The binder, a nanobody, covers a surface of a zeta toxin family protein from Bacillales where strands, helices and loops meet. The strands offer greasy side chains with acidic and basic ones among them, the helices bring phenylalanines beside a pair of glutamates, and the loops are mostly polar. Everything reported here is computed, not measured: both the structures and the outcomes are a model's predictions, the latter read from how it scores the interface. Residues are numbered sequentially along each chain shown, not by an antibody scheme.

Target sequence: MNFIPTAVQYQKQSEYVQERKVLHSLIIDRNTINRVSKTPASAVLTAGGSGSGKSFFVNEFFLNSTEENYVLIDSDNIKEELPEYVEAVKNKNLDAADIVHKESGHIADSLLQFCISNSYSFIYDGTMSNYEKYDTLITNLKKSQFNISALYVDIDVDVALGRALTRAQVTGRAVPEHVIKETNLMSAKTFHKLFSRFDEAILFNNSKTIGSKDSMSPFAIKEHRKIKPVNFEEYQLFLQKVNS

Starting nanobody: QVQLVESGGGVVQTGDSLMLSCTVSGHTFSKYDLGWFRQTPRKQREFVAAISSVLRYRIYGNSVKGRFTVSRDNAKNMVYLRMNSLKPEDTAVYFCAVNVDGAGNLEKPESYNYWGQGTQVTVSS

Co-folded model of the target and the binder:
Amino acid sequence: MNFIPTAVQYQKQSEYVQERKVLHSLIIDRNTINRVSKTPASAVLTAGGSGSGKSFFVNEFFLNSTEENYVLIDSDNIKEELPEYVEAVKNKNLDAADIVHKESGHIADSLLQFCISNSYSFIYDGTMSNYEKYDTLITNLKKSQFNISALYVDIDVDVALGRALTRAQVTGRAVPEHVIKETNLMSAKTFHKLFSRFDEAILFNNSKTIGSKDSMSPFAIKEHRKIKPVNFEEYQLFLQKVNS
Amino acid sequence: QVQLVESGGGVVQTGDSLMLSCTVSGHTFSKYDLGWFRQTPRKQREFVAAISSVLRYRIYGNSVKGRFTVSRDNAKNMVYLRMNSLKPEDTAVYFCAVNVDGAGNLEKPESYNYWGQGTQVTVSS
Repeated sequence: MNFIPTAVQYQKQSEYVQERKVLHSLIIDRNTINRVSKTPASAVLTAGGSGSGKSFFVNEFFLNSTEENYVLIDSDNIKEELPEYVEAVKNKNLDAADIVHKESGHIADSLLQFCISNSYSFIYDGTMSNYEKYDTLITNLKKSQFNISALYVDIDVDVALGRALTRAQVTGRAVPEHVIKETNLMSAKTFHKLFSRFDEAILFNNSKTIGSKDSMSPFAIKEHRKIKPVNFEEYQLFLQKVNS
Repeated sequence: QVQLVESGGGVVQTGDSLMLSCTVSGHTFSKYDLGWFRQTPRKQREFVAAISSVLRYRIYGNSVKGRFTVSRDNAKNMVYLRMNSLKPEDTAVYFCAVNVDGAGNLEKPESYNYWGQGTQVTVSS
């Protein structure tokens, strides 16, 4: 253990010190500038294991392809707004992500609650590997009259492992192999188990799009209560994972 | 039966902007995939842009990305194609198309059930 997490360093009696609360508020303000309340607002929940390329898809393809002005809620992006992370990455410290991990999650949770309370449309960038967390979130979103959509990115686990290794060398964020394997499987199972609770869903496969910026075509789409396979082979690979 | 009527074509100069409109008949317009394609003589129909029925996800052909914008108005049953920074290479007959079943491969003409008659766009040097 060669570091003190910022969530430990800046909390007293389970509450962030005032100077750090001000930083959290500034981060929330920057992420919500120019947003307008809607009724109904839209919540887009991402799903897909670590290393799936989900964040690249969201940031480079989906956000540029929509007219909706979503707040992006991504705890990894929030880490970059924390001075300890910036310094650790500058010093090539491989623990950079771990130093701020818990605090970035707390800020992401605060940002999420801020969007829900103000009826701002948002994208929640997560793996959807924790059933209870997402079941509770969906219940809260329904109570707040959000339209709920999901974006699932499937990937062959060996491809995900290779991509995660490469990403760790560039970003200083190392994701353990067992986490990649677990989130790959559990995101598929959880997404499938919550399927009936989404108003819409689009399922993509990112196993074959190495180094390409071409348009992704979905392999299945959900409208209301029905799933419509578009690419049968990729849909069967997804179902095999779900049933494993 | 779904009917599509394009409008807004014409002759413009290089660098100009133009907006195409397509009126789509139908009771469930909000559930359609909507696409724009273009064709020059003796060439296959080229994908230009589409907007999905789901999440209103938009995609663009590589030759128009960054210059063209597709949008829809569910209240008016209309789909639009705003074309900025037009080039002579954009000269073509532009077709709007719908997939009434949704959930199609947006870039493939085969995914669309109904097509308009087309509107000519000519971009002069």

In the starting design, CDR2 and CDR3 make the contacts. From CDR2, V54 sits on target residues E200, I202, I221 and E223. L55 lies against F62, S149 and I202, and its backbone hydrogen-bonds to E200. Y57 touches F62, and R58 forms a salt bridge with E67. From CDR3, the backbone of D101 hydrogen-bonds to K228, A103 rests on I221 and K228, and E107 hydrogen-bonds to S215. This is the first current lead.

### Design 1: L55N

L55N replaces a CDR2 leucine with asparagine, a polar side chain of similar size. The change is predicted to be neutral, so the starting design remains the current lead. L55 contacts F62, S149 and I202 on the target, while N55 has no placement the model is sure of. The contacts do not explain why losing a greasy side chain here costs nothing.

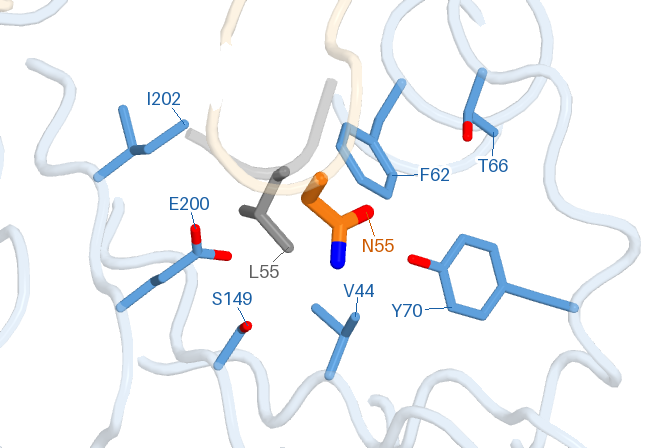
L55N laid onto the earlier design's pose, with the old side chain in gray, the new one in orange and target residues V44, F62, T66, Y70, S149, E200 and I202 in blue. In every panel, a dashed line is a polar contact in that particular model; only those that persist from model to model count as bonds in the text.

### Design 2: D101L

D101L puts leucine in place of a CDR3 aspartate. Predicted affinity falls, and the current lead stands. In the lead, the backbone of D101 hydrogen-bonds to the target's K228; the model cannot place L101 reliably. One possible reason is that leucine brings no polar group to an edge of the target marked by a charged lysine.

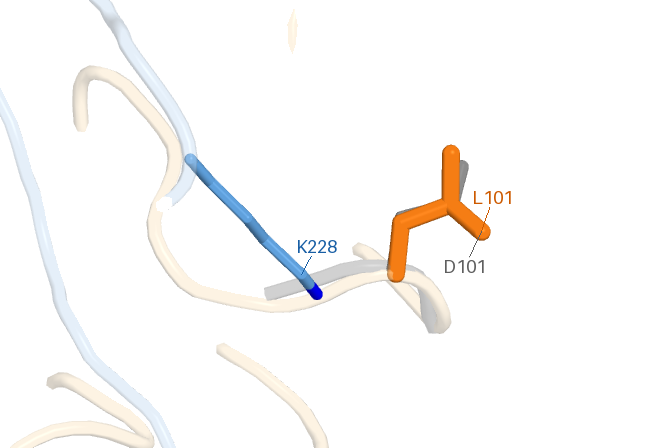
D101L laid onto the earlier design's pose, beside target residue K228.

### Design 3: V54M

V54M exchanges a CDR2 valine for the longer methionine. The change is expected to hurt, and the current lead is kept. V54 sits among E200, I202, I221 and E223 of the target, and M54 finds no dependable position there. Both side chains are hydrophobic, so the extra length may be what fits poorly.

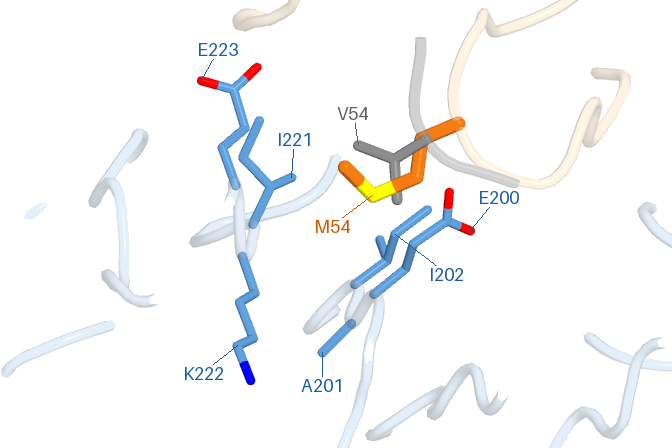
V54M, with target residues E200, A201, I202, I221, K222 and E223.

### Design 4: E107L

E107L swaps a CDR3 glutamate for leucine. It is predicted to be beneficial and becomes the current lead. E107 hydrogen-bonds to the target's S215; L107 gives that up and rests on S217 instead. In CDR2, L55 moves from F62 to F61, Y57 reaches F204, and R58 hydrogen-bonds to the backbone of N64. Removing a negative charge from the neighborhood of the target's D214 may be part of the gain.

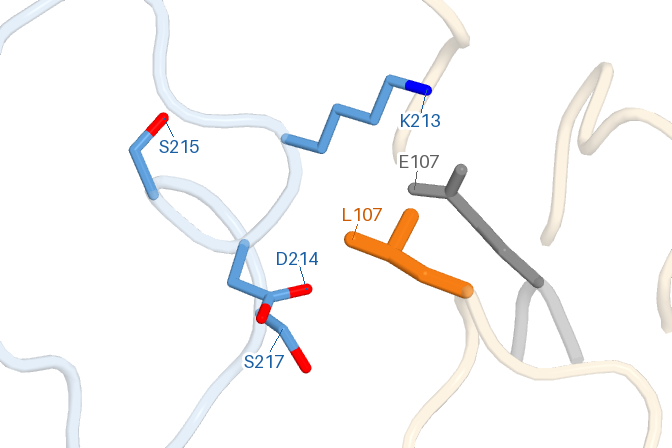
E107L, with target residues K213, D214, S215 and S217.

### Design 5: L107Q

L107Q returns to the same CDR3 position and installs glutamine, which is polar but uncharged. A further gain is predicted, and this design takes over as the current lead. L107 lies on the target's S217, whereas the Q107 side chain hydrogen-bonds to the backbone of K213. A103 loses its contacts with I221 and K228, and I59 its contact with M216. A neutral polar side chain probably suits this polar loop better than a greasy one.

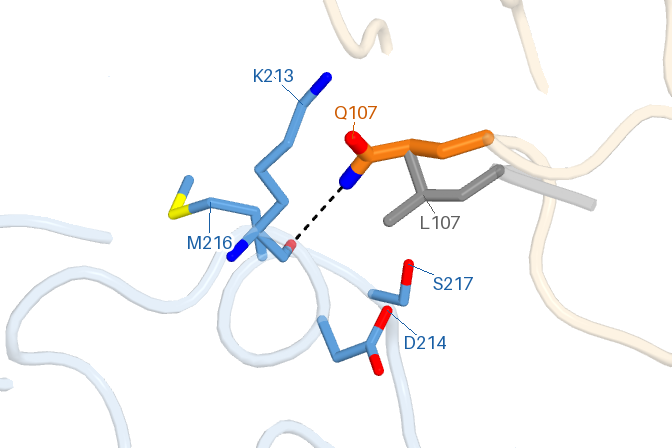
L107Q, with target residues K213, D214, M216 and S217.

### Design 6: L55F + R58G + G102S

This design combines L55F and R58G in CDR2 with G102S in CDR3. Together they are predicted to be strongly deleterious, so the current lead holds. L55 sits on the target's F61, S149 and I202, R58 forms salt bridges with E67 and E68, and G102 only grazes I221 and K228. None of the replacements has a trustworthy placement. Losing the positive charge of R58 opposite two glutamates plausibly contributes, but the three effects cannot be separated.

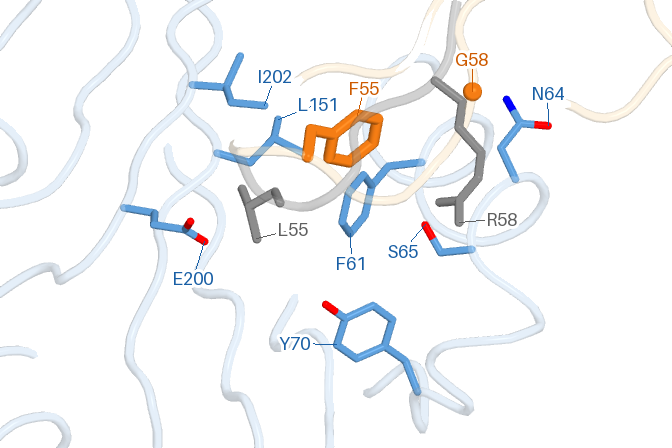
L55F and R58G laid onto the earlier design's pose, with target residues F61, N64, S65, Y70, L151, E200 and I202.

### Design 7: L55P

L55P tests proline alone at the CDR2 leucine. Predicted affinity falls sharply, and the current lead is unchanged. L55 contacts F61, S149 and I202 and hydrogen-bonds through its backbone to the target's E200; P55 cannot be placed with confidence. Proline's ring restricts the backbone, which may disturb that bond.

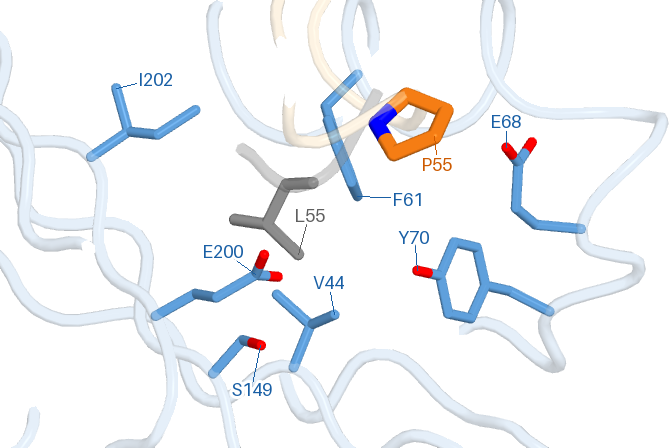
L55P laid onto the earlier design's pose, with target residues V44, F61, E68, Y70, S149, E200 and I202.

### Design 8: L55V

L55V trims the same leucine to valine, which is still hydrophobic but shorter. A large loss is predicted, leaving the current lead in place. The leucine's contacts with F61, S149 and I202 have no reliable counterpart for V55. Hydrophobic character alone seems not to be enough here, and the shorter side chain may fill the site less well.

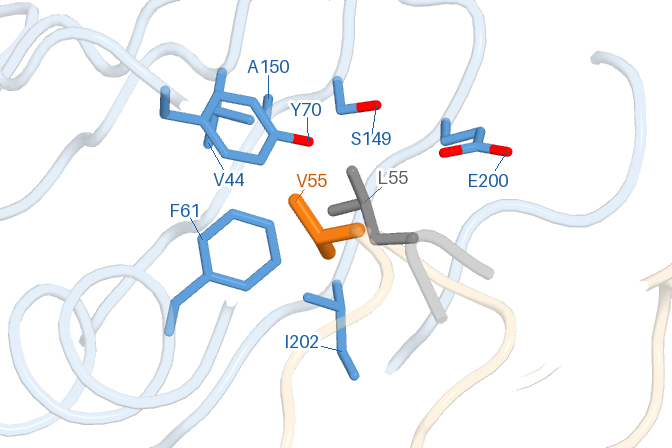
L55V, with target residues V44, F61, Y70, S149, A150, E200 and I202.

### Design 9: L55F + R56N + I59M

Three CDR2 changes come together here: L55F, R56N and I59M. The set is expected to hurt badly, and the current lead survives. L55 contacts F61, S149 and I202 of the target, R56 lies against E68, and I59 makes only marginal contact with M216. All three new side chains lack a confident position. R56N removes a positive charge near E68, a likely handicap, though this design cannot divide the blame.

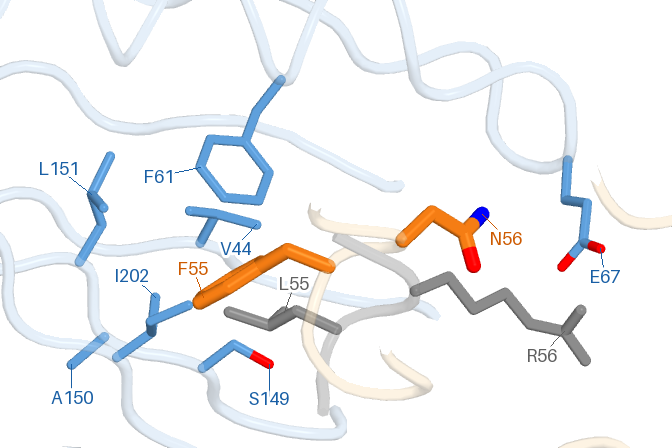
L55F and R56N, with target residues V44, F61, E67, S149, A150, L151 and I202.

### Design 10: R56N

R56N isolates one of those changes, arginine to asparagine in CDR2. On its own it is predicted to be strongly deleterious, and the current lead stays. R56 rests on the target's E68; N56 has no lasting contact, and the whole pose shifts. L55 loses I202 and its backbone hydrogen bond to E200, and R58 loses its salt bridge with E67. Loss of a positive charge facing acidic residues is a reasonable explanation.

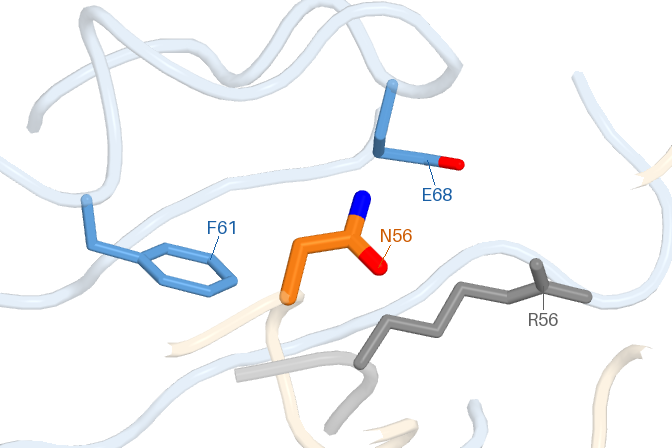
R56N, with target residues F61 and E68.

### Design 11: G102Y

G102Y places a large aromatic side chain where CDR3 has a glycine. The predicted loss is large, and the current lead remains. G102 only brushes I221 and K228, while Y102 sits firmly against K228. Meanwhile, Q107 loses its hydrogen bond to the backbone of K213. The added bulk may disturb the loop more than its new contact repays.

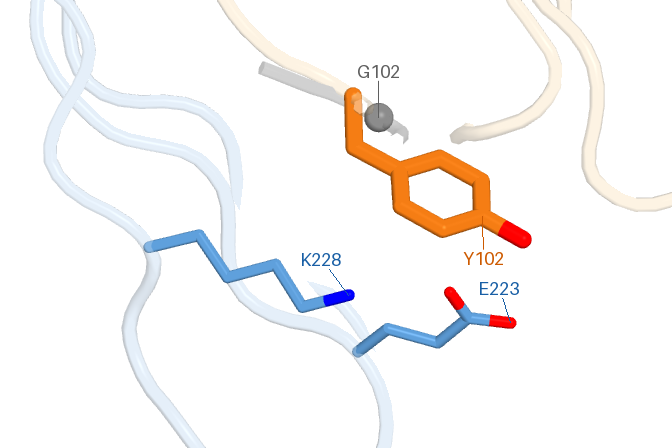
G102Y, with target residues E223 and K228.

### Design 12: G104A

G104A adds a single methyl group to another CDR3 glycine. It is predicted to be deleterious, so the current lead is retained. Residue 104 makes only a marginal contact with the target's V230 before and after. Elsewhere, A103 regains I221 and K228 and Y57 reaches P218, but R58 loses N64 and its salt bridge with E68, and Y60 loses N64. Weaker charge pairing by R58 may account for the loss.

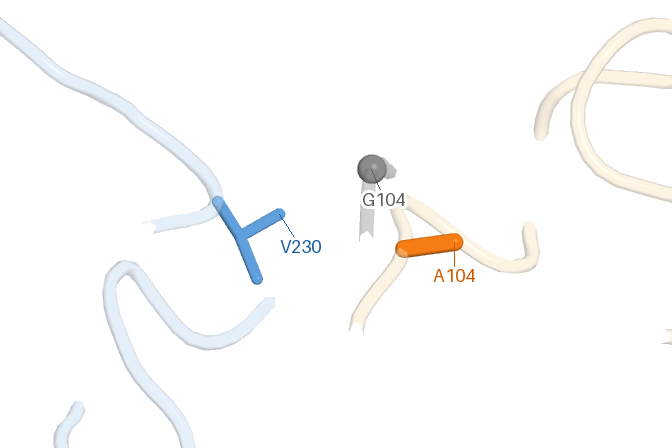
G104A, with target residue V230.

### Design 13: S53H

S53H replaces a small CDR2 serine with histidine. Predicted affinity drops steeply, and the current lead is not displaced. S53 hardly meets E200 and E223, whereas H53 hydrogen-bonds to E223 and lies against it. In exchange, the neighboring V54 loses E200 and I202, and L55 trades F61 for F62. The larger side chain probably crowds its hydrophobic neighbors.

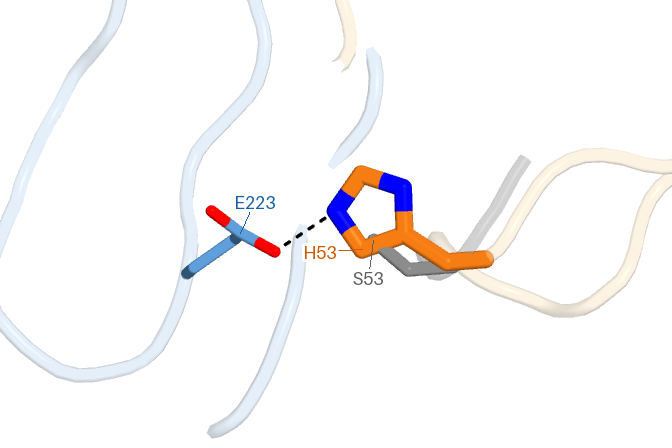
S53H, with target residue E223.

### Design 14: I59Y

I59Y changes a CDR2 isoleucine to tyrosine. The change is predicted to be beneficial, and this design becomes the current lead. I59 has only a glancing contact with the target's M216; Y59 lies on S215 and P218. Y60 loses N64, and Q107 loses its hydrogen bond to the backbone of K213. A broad aromatic ring against a proline likely outweighs those losses.

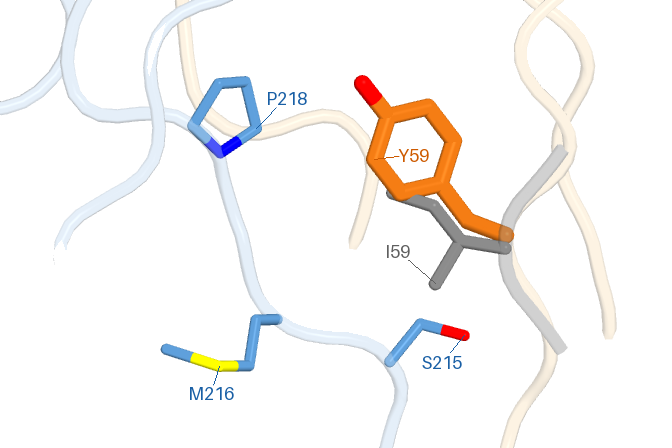
I59Y, with target residues S215, M216 and P218.

### Design 15: N105G

N105G strips the side chain from a CDR3 asparagine. A large loss is predicted, and the current lead carries on. N105 makes light contact with the target's S217 and V230; G105 keeps only V230, and R56 no longer touches E68. Losing a polar side chain beside S217 may matter, but contacts this light do not fully explain so large a fall.

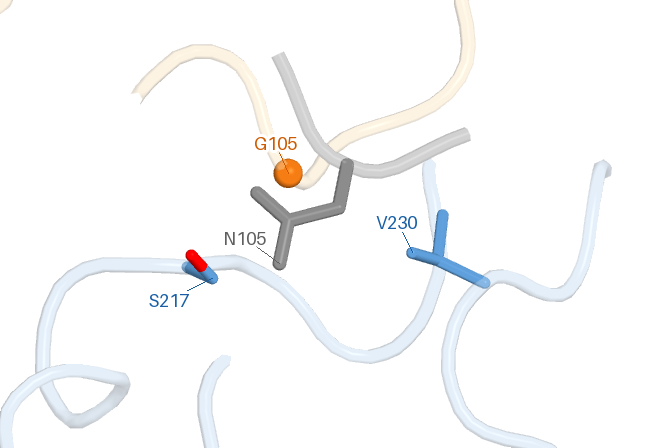
N105G, with target residues S217 and V230.

### Design 16: L55Q + Y57L + G104T

L55Q and Y57L in CDR2 join G104T in CDR3. The combination is predicted to be strongly deleterious, and the current lead is untouched. L55 sits among V44, F61, S149 and I202, Y57 covers F61, I202 and F204, and G104 skims V230. None of the new side chains is placed confidently. Putting polar glutamine in a greasy pocket and removing an aromatic ring could both hurt, but their shares are unknown.

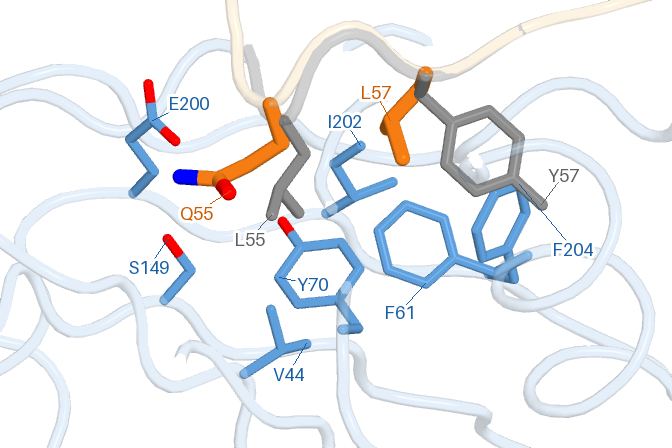
L55Q and Y57L laid onto the earlier design's pose, with target residues V44, F61, Y70, S149, E200, I202 and F204.

### Design 17: D33S + D101R + K108Y

D33S in CDR1 is combined with D101R and K108Y in CDR3. The set is predicted to be beneficial and becomes the current lead. Residue 33 has no lasting target contact before or after. R101 keeps the backbone hydrogen bond to K228, lies along that lysine, and adds a side-chain hydrogen bond to the backbone of P229. Y108 hydrogen-bonds to D214, which K108 does not contact steadily. The new polar contacts plausibly help, but no single change can take the credit.

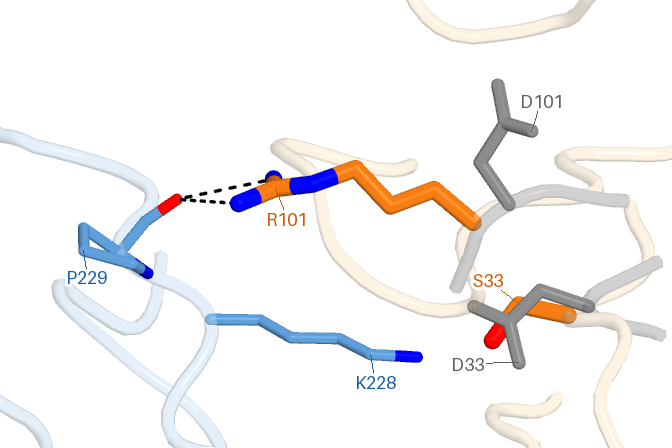
D101R and D33S, with target residues K228 and P229.

### Final design

Design 17 is the overall best, with predicted affinity far above that of the starting design. It carries D33S, I59Y, D101R, E107Q and K108Y.

Final sequence: QVQLVESGGGVVQTGDSLMLSCTVSGHTFSKYSLGWFRQTPRKQREFVAAISSVLRYRYYGNSVKGRFTVSRDNAKNMVYLRMNSLKPEDTAVYFCAVNVRGAGNLQYPESYNYWGQGTQVTVSS

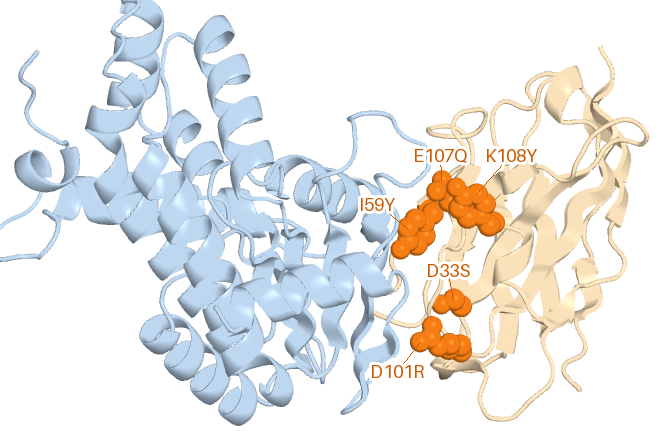
The whole final complex, with the target in pale blue, the binder in pale orange, and the side chains that differ from the start as orange spheres.

### What this target wants from a binder

The predictions favor a hydrophobic center in CDR2. V54 works better than methionine, and L55 far better than proline or valine. Asparagine at 55 is neutral in the starting design, so the demand for leucine may depend on the rest of the interface. Y57 covers F61, I202 and F204, but its replacement is tested only in combination.

Around that center, positive charge suits the target's E67 and E68. R56 is strongly favored over asparagine; R58 makes the salt bridges, though its loss is never tested alone. At 59, an aromatic side chain that can lie on P218 is preferred to isoleucine.

In CDR3, position 107 favors a neutral polar side chain: glutamine over leucine, and leucine over glutamate. N105 is worth keeping. Arginine at 101 and tyrosine at 108 look promising near K228, P229 and D214, but they arrive together with D33S, while leucine at 101 is unfavorable.

The predictions advise against bulk at S53 and G102, and even a methyl group at G104. A new contact is no guarantee of a gain: H53 and Y102 both make one, and both designs are predicted to be much worse.